The starting design was a nanobody set against a glycine-rich, mostly loop surface on the Obg domain of the GTPase Obg from Jannaschia sp.

Target: MKFLDLAKVYIRSGAGGGGSVSFRREKYIEYGGPDGGDGGGGGNVYIEVVEGLNTLIDFRYQQHFFAKNGQPGMGKQRTGKDGADIVLRVPAGTEVLEEDQETLIADLEEVGQRICIAKGGNGGFGNLHFKSATNQAPRRANPGQEGVERTIWLRLKLI

Starting nanobody: QGQLVESGGGLVQPGGSLRLSCADAGDNFSKYQMAWYRQAPGKERELVARIKSNFNTGYADFVKGRFTISRDNAKSTLYLQMNSLKPEDTAMYYCARGDSQSSGYDYWGQGTRVTVSA

Folding the sequences together gives this model.
Amino acid sequence: MKFLDLAKVYIRSGAGGGGSVSFRREKYIEYGGPDGGDGGGGGNVYIEVVEGLNTLIDFRYQQHFFAKNGQPGMGKQRTGKDGADIVLRVPAGTEVLEEDQETLIADLEEVGQRICIAKGGNGGFGNLHFKSATNQAPRRANPGQEGVERTIWLRLKLI
Amino acid sequence: QGQLVESGGGLVQPGGSLRLSCADAGDNFSKYQMAWYRQAPGKERELVARIKSNFNTGYADFVKGRFTISRDNAKSTLYLQMNSLKPEDTAMYYCARGDSQSSGYDYWGQGTRVTVSA
């Protein structure tokens, strides 16, 4: 199979935000029940086929694509904001390859086609989820999960 | 209420698998955060897994990779694939629905029973 263009790109999805340890403030009680919310999810990295592109030239000028991290959880059961996604825009006929340039991840042929190439890390649970009969004021929350880092190749086919 | 209906529970041997479903008859399923909770006899209800409208997921520590939460927005249905089941997983499993900006849940199903025993 012949190709017209080849580009190496470095991608990273966002990490999830940590869960919160928080308690309702109540008069005459040091701490009320737990109300710490979850962290937001990290942003994803997508690749999307768009109309009006016929080369991979832009990837010679920008090779690093890092989605944003999720924000930490907050009190009052509020979930942290999710990190923003990032979208790599490619022409129809683009193959997505592993770093080895041989293993095919996806073959993107139709305008509007989109794949998630790196999923953001999950947000951590806040302390509101750890209340139990034996622990009415939990002081734990989960951290967010790390994002995924990948090196991939984009290869524009000549059919 | 009758807006969330769980199914797929049953009796299974240790090491077995079950797939739970939760049908949401309400509007705007795709905009909600969804979760599975469970409650064993004599214990408090505990979060098992949740999935956001953007498909970000979270799992309780005890899941340890054995369960997978998923959603099909076209069918307004939430799923929990449970593999490598243990007797400790025996519980009533509940579907929950909540506002995407809150970590709490407003609507609850009636539950489906899962029993794991030899």

All structures and binding outcomes here were computed rather than measured. Numbering runs sequentially along each chain, without an antibody scheme.

In the binder's CDR2, R50 formed a salt bridge with target D38, K52 and N54 engaged target D82, and T57 hydrogen-bonded to target N122. In CDR3, Q101, S102 and S103 gathered around target T79. Framework residues E44 and L47 rested against the target stretch from F125 to A133. Each step mutated the incumbent, the best design so far, and only improvements were carried forward.

## Step 1: N54D, T57N

N54D with T57N was predicted to be very harmful. N54 had hydrogen-bonded to target D82 and T57 to target N122, but the variant could not be placed reliably. An aspartate beside D82 may have caused charge repulsion, though the mutations were not separated.

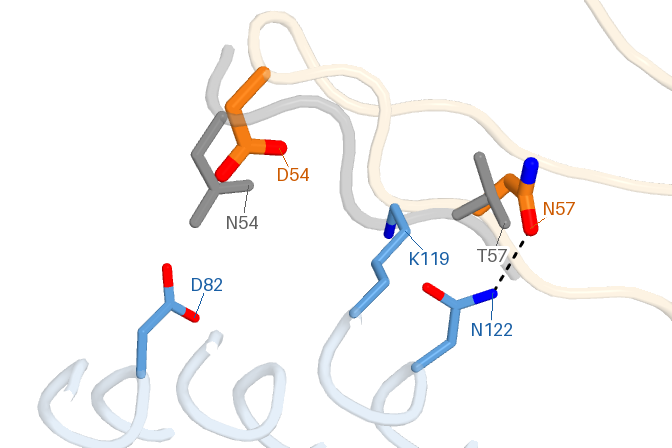
N54D and T57N near target D82, K119 and N122, with old side chains gray, new ones orange and target residues blue. Dashes in these pictures mark polar contacts in a single prediction; some don't hold up in repeat predictions, and the text doesn't count them.

## Step 2: K52Y, N54R

The K52Y and N54R variant underperformed badly in silico. It replaced both the lysine paired with target D82 and the asparagine bonded to it, and no dependable binding mode emerged. Moving the positive charge to position 54 apparently did not compensate.

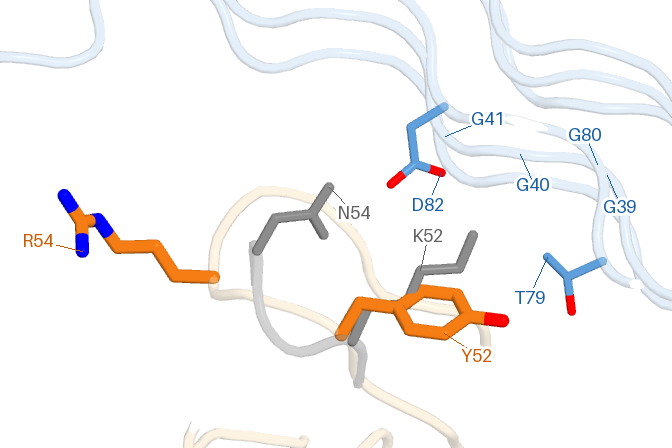
K52Y and N54R laid onto the earlier pose, near target G39, G40, T79 and D82.

## Step 3: R50Y, S103Q

The predicted effect of R50Y with S103Q was strongly negative. R50 had engaged target D38, G123 and F125, while S103 had hydrogen-bonded to target D38, Q77 and T79. The new arrangement was uncertain; lost charge or crowding of the serine's niche could have been responsible.

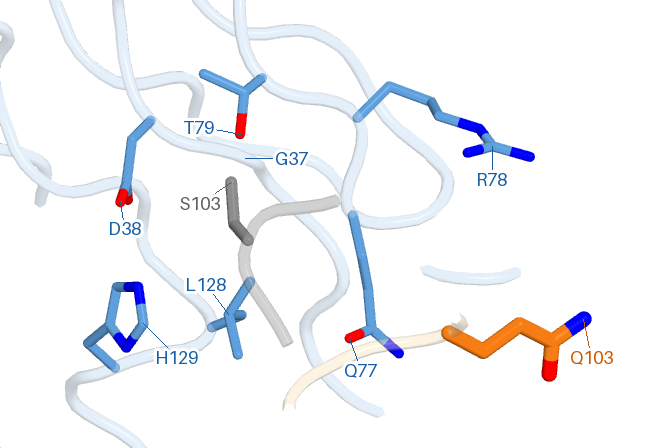
S103Q overlaid on the earlier pose, among target G37, D38, Q77 and T79.

## Step 4: Q33Y, F55G

Together, Q33Y and F55G were predicted to be highly harmful. Neither original residue had touched the target consistently, and the variant had no trustworthy placement, so contacts did not explain the result.

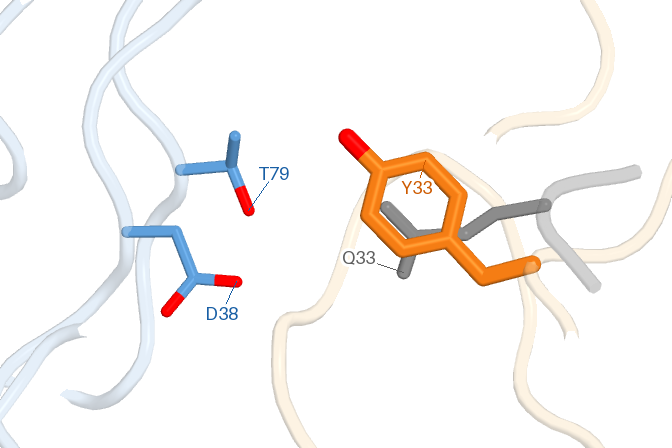
Q33Y with target D38 and T79.

## Step 5: S102F

S102F outperformed the starting design in silico and became the incumbent. Its backbone hydrogen bond to target T79 survived, while the new ring lay against target R78 and binder S103 gained packing with target D38. Aromatic rings sit well against arginine side chains, which plausibly explained the gain.

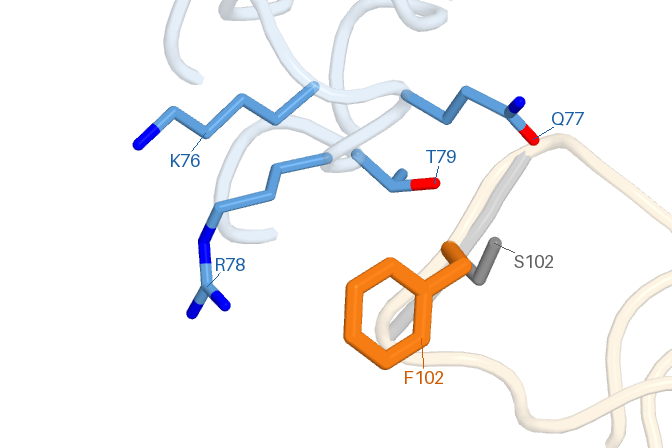
S102F beside target K76, Q77, R78 and T79.

## Step 6: Q101G

Q101G had a negative predicted effect. Both residues made the same backbone-to-backbone hydrogen bond with target T79, leaving no contact change to blame. Glycine may have made CDR3 more flexible and costlier to order.

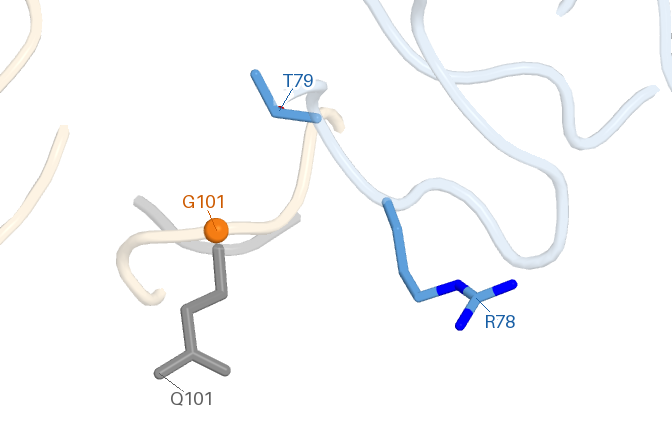
Q101G next to target R78 and T79.

## Step 7: R50Y

Alone, R50Y underperformed the incumbent by a wide margin in silico. Tyrosine could not reproduce the salt bridge to target D38, and the complex was poorly defined. This substitution therefore needed no accompanying S103Q to do damage, probably through both charge and shape.

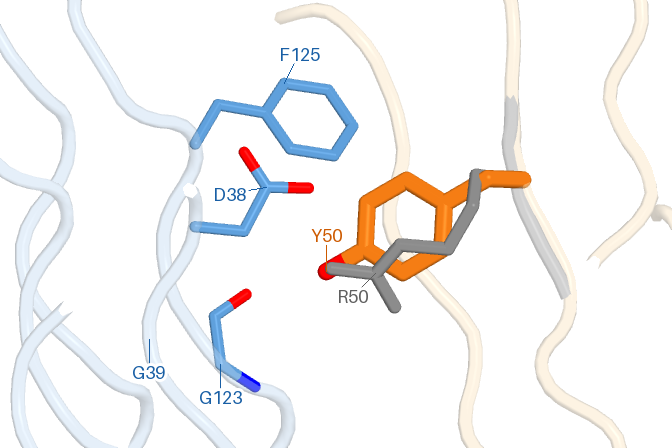
R50Y superimposed on the earlier pose, near target D38, G123 and F125.

## Step 8: K52Y, F102S

Combining K52Y with F102S was predicted to be severely harmful. The side chains facing target D82 and R78 were replaced, and no convincing fit remained. Because this variant was simply the starting design plus K52Y, the loss of a defined pose pointed to the tyrosine.

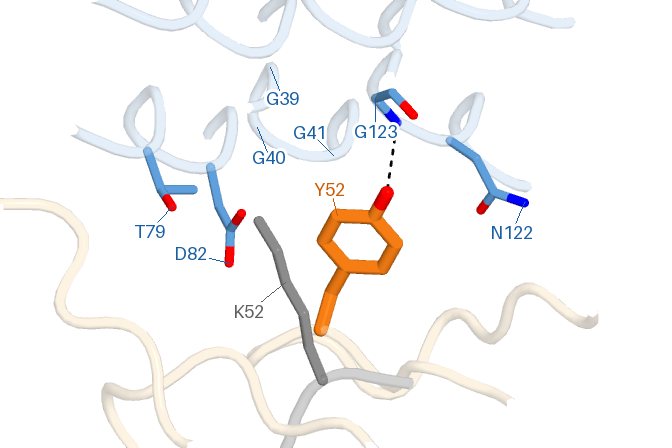
K52Y near target G39, G40, T79 and D82.

## Step 9: S100P, F102T

For S100P with F102T, the predicted effect was sharply negative. S100 had only grazed target T79, whereas F102 had bonded to it and covered target R78. The variant's position was unresolved, but proline may have distorted CDR3, compounding the loss of the ring.

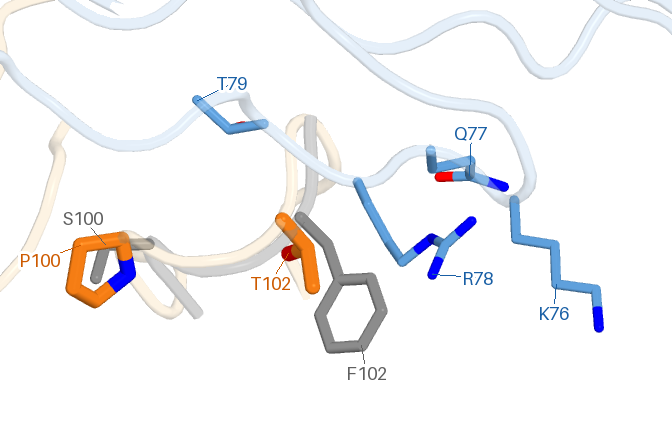
S100P and F102T alongside target K76 through T79.

## Step 10: N56Q, Y59W

N56Q plus Y59W underperformed in silico. Position 56 traded its hydrogen bond to target N122 for bonds to the backbone of target G41 and G42. W59 leaned on N122, where Y59 had merely brushed target F125. The new contacts apparently did not repay what was displaced.

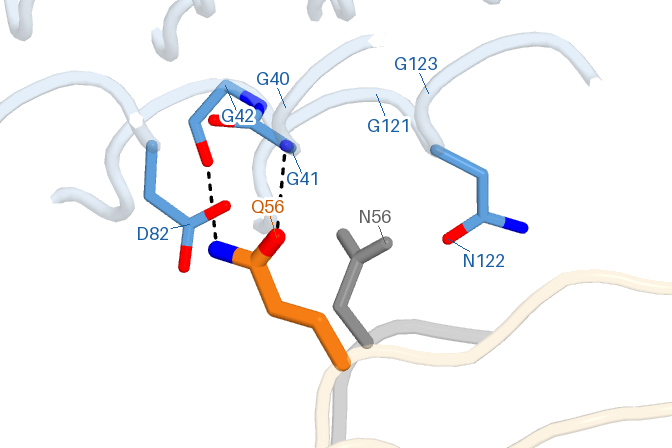
N56Q among target G41, G42 and N122.

## Step 11: K52Y, F102T

Pairing K52Y with F102T had a large negative predicted effect. It removed the charge facing target D82 and the ring against target R78. As with the earlier Y52 variants, no reliable complex was obtained.

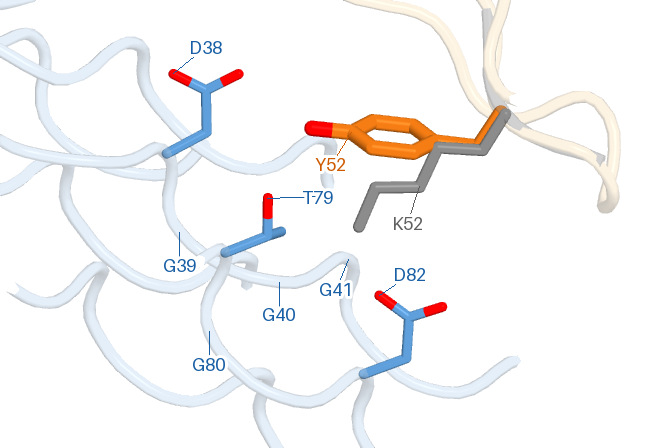
K52Y placed on the earlier pose, near target G39, T79 and D82.

## Step 12: K52R, Y59R

K52R with Y59R was predicted to be helpful, and both entered the incumbent. R52 kept the salt bridge to target D82 and added a hydrogen bond to the backbone of target G39. Binder N56 gained bonds to the backbone of target G121 and G123, while position 59 still only skimmed target F125. Arginine's longer reach and additional donors may have suited position 52, although neither mutation was tested alone.

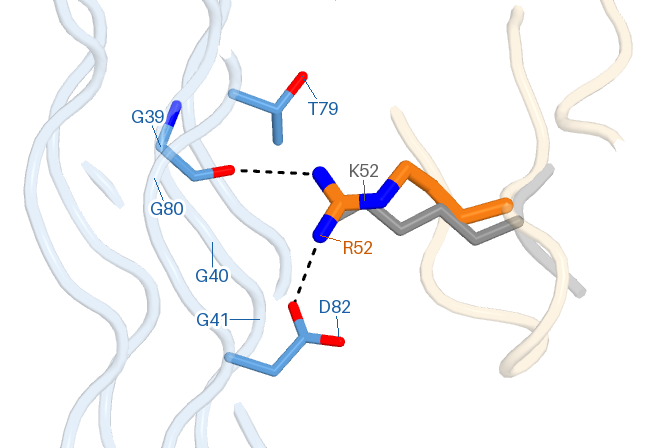
K52R with target G39, T79 and D82.

## Step 13: R50Q

In silico, R50Q underperformed the new incumbent. Glutamine still lay against target F125, but offered target D38 a neutral hydrogen bond in place of a salt bridge and lost the bond to target G123. Charge and length both seemed to matter.

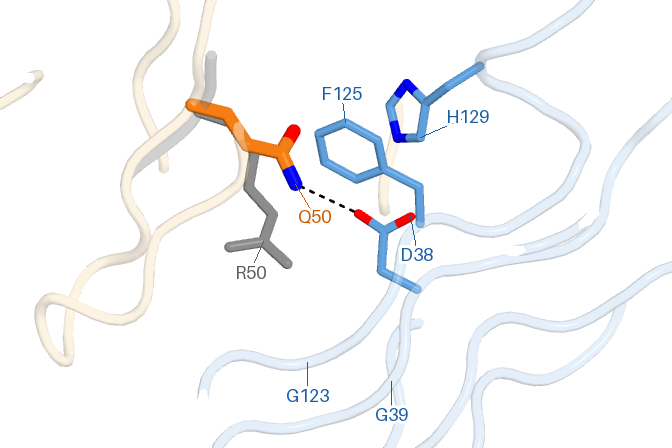
R50Q near target D38, G123 and F125.

## Step 14: R59Q, G104L

R59Q with G104L was predicted to be harmless but no improvement, so the incumbent stayed. Q59 remained at the fringe of target F125. L104 packed against target Q77 and L128, where glycine had scarcely reached Q77, but binder S103 lost its side-chain bond to the Q77 backbone. Gain and loss may have cancelled.

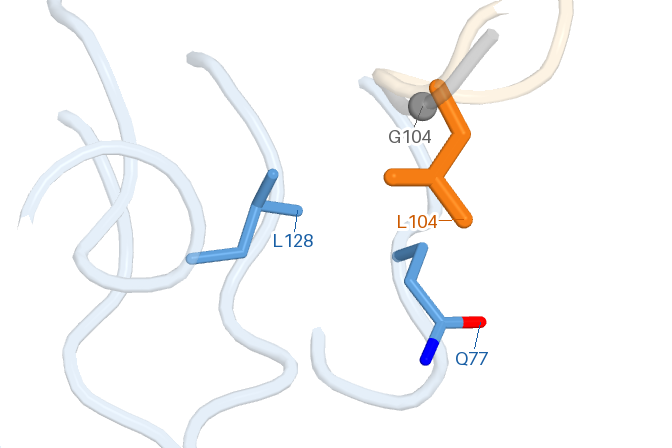
G104L beside target Q77 and L128.

## Step 15: N54R, G58M

The predicted effect of N54R with G58M was heavily negative. Methionine settled against target G124 and F125, where glycine had made little contact, but position 54 lost its hold on target D82. Binder N56 also lost bonds to target G121 and G123, as did the T57 side chain to target N122, suggesting that added bulk had shifted CDR2.

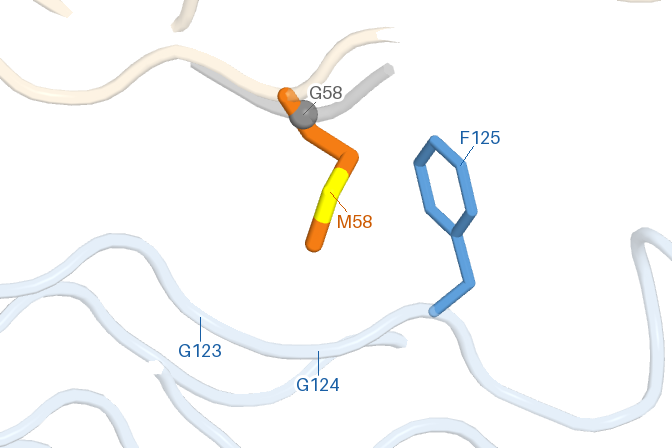
G58M with target G123, G124 and F125.

## Step 16: T57L, R59F

The T57L and R59F variant outperformed the incumbent in silico and replaced it. L57 kept the backbone hydrogen bond to target N122 while giving up threonine's side-chain bond. F59, like R59, hardly met target F125, and binder R52 gained packing against target T79. The hydroxyl thus appeared dispensable, though the contacts did not clearly explain the gain or assign it to either mutation.

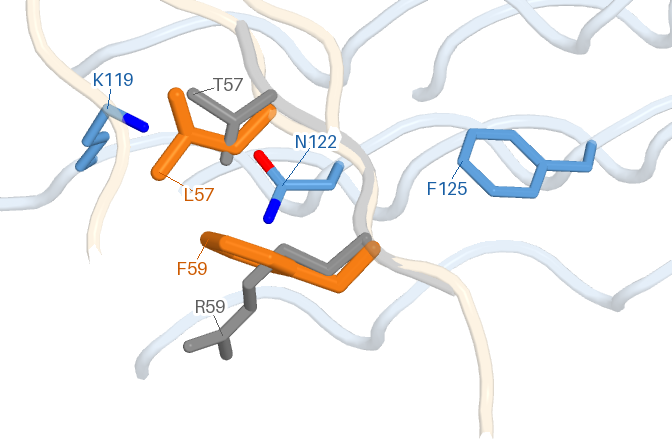
T57L and R59F near target K119, N122 and F125.

## Step 17: R50K

R50K was predicted to be harmful. Lysine preserved the salt bridge to target D38 and the packing with target F125, but missed the backbone of target G123. Binder R52 also lost contact with target T79, and binder N56 its bond to target N122. Charge alone seemed insufficient without arginine's branched, hydrogen-bonding tip.

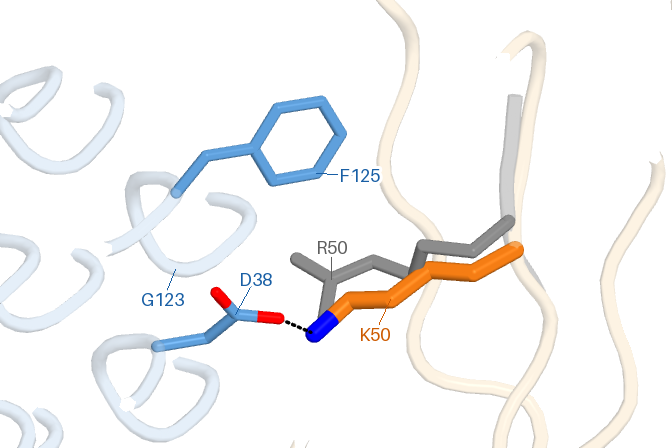
R50K among target D38, G123 and F125.

## Step 18: R52L, N56R

R52L with N56R greatly underperformed in silico. Leucine lost the contacts with target T79 and D82. R56 took over the D82 salt bridge and reached target G41 and G42, abandoning target G121 through G123. Binder R50 lost its G123 bond, and binder F102 and S103 their backbone bonds to T79. Relocating the salt bridge apparently could not sustain the surrounding network.

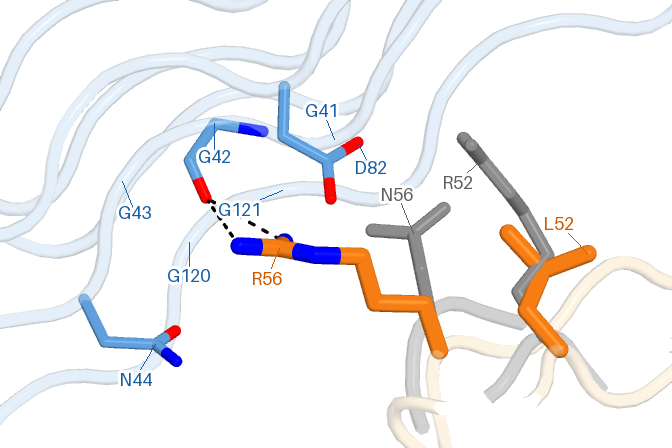
R52L and N56R near target G41, G42, D82 and G121.

## The resulting design

The best design came from step 16, carried K52R, T57L, Y59F and S102F, and far outperformed the start in silico.

Final nanobody: QGQLVESGGGLVQPGGSLRLSCADAGDNFSKYQMAWYRQAPGKERELVARIRSNFNLGFADFVKGRFTISRDNAKSTLYLQMNSLKPEDTAMYYCARGDSQFSGYDYWGQGTRVTVSA

Its confidently modelled interface included a salt bridge from framework D61 to target R140.

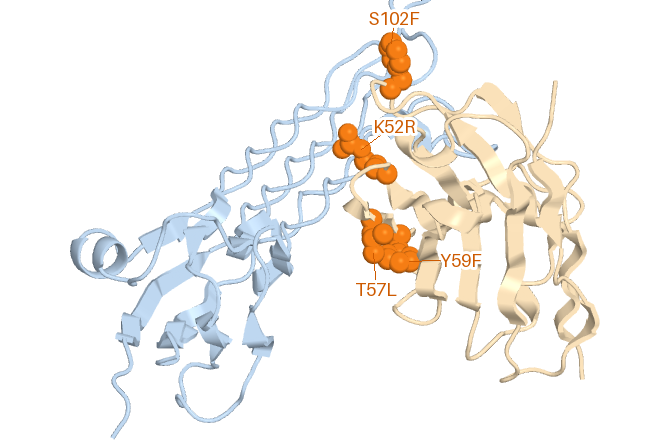
The whole final complex, with the target pale blue, the binder pale orange and side chains that differ from the start as orange spheres.

The predictions favored binder arginines at 50 and 52, facing target D38 and D82. Glycine-rich loops expose backbone groups, which probably suited both arginine's reach and the short amide of binder N56 beside target G121 through G123. Retaining binder N54 at D82 was also favored, although positions 54 and 56 changed only in paired mutations.

In CDR3, the preferred pattern was backbone bonding to target T79, with glutamine over glycine at 101, an aromatic ring at 102 against target R78 and, judging from its contacts, a small hydroxyl side chain at 103. Binder positions 57, 59 and 104 appeared more accommodating. The predictions argued against tyrosine at 50 or 52, shorter side chains at 50, and new contacts gained at the expense of the CDR2 hydrogen-bond network.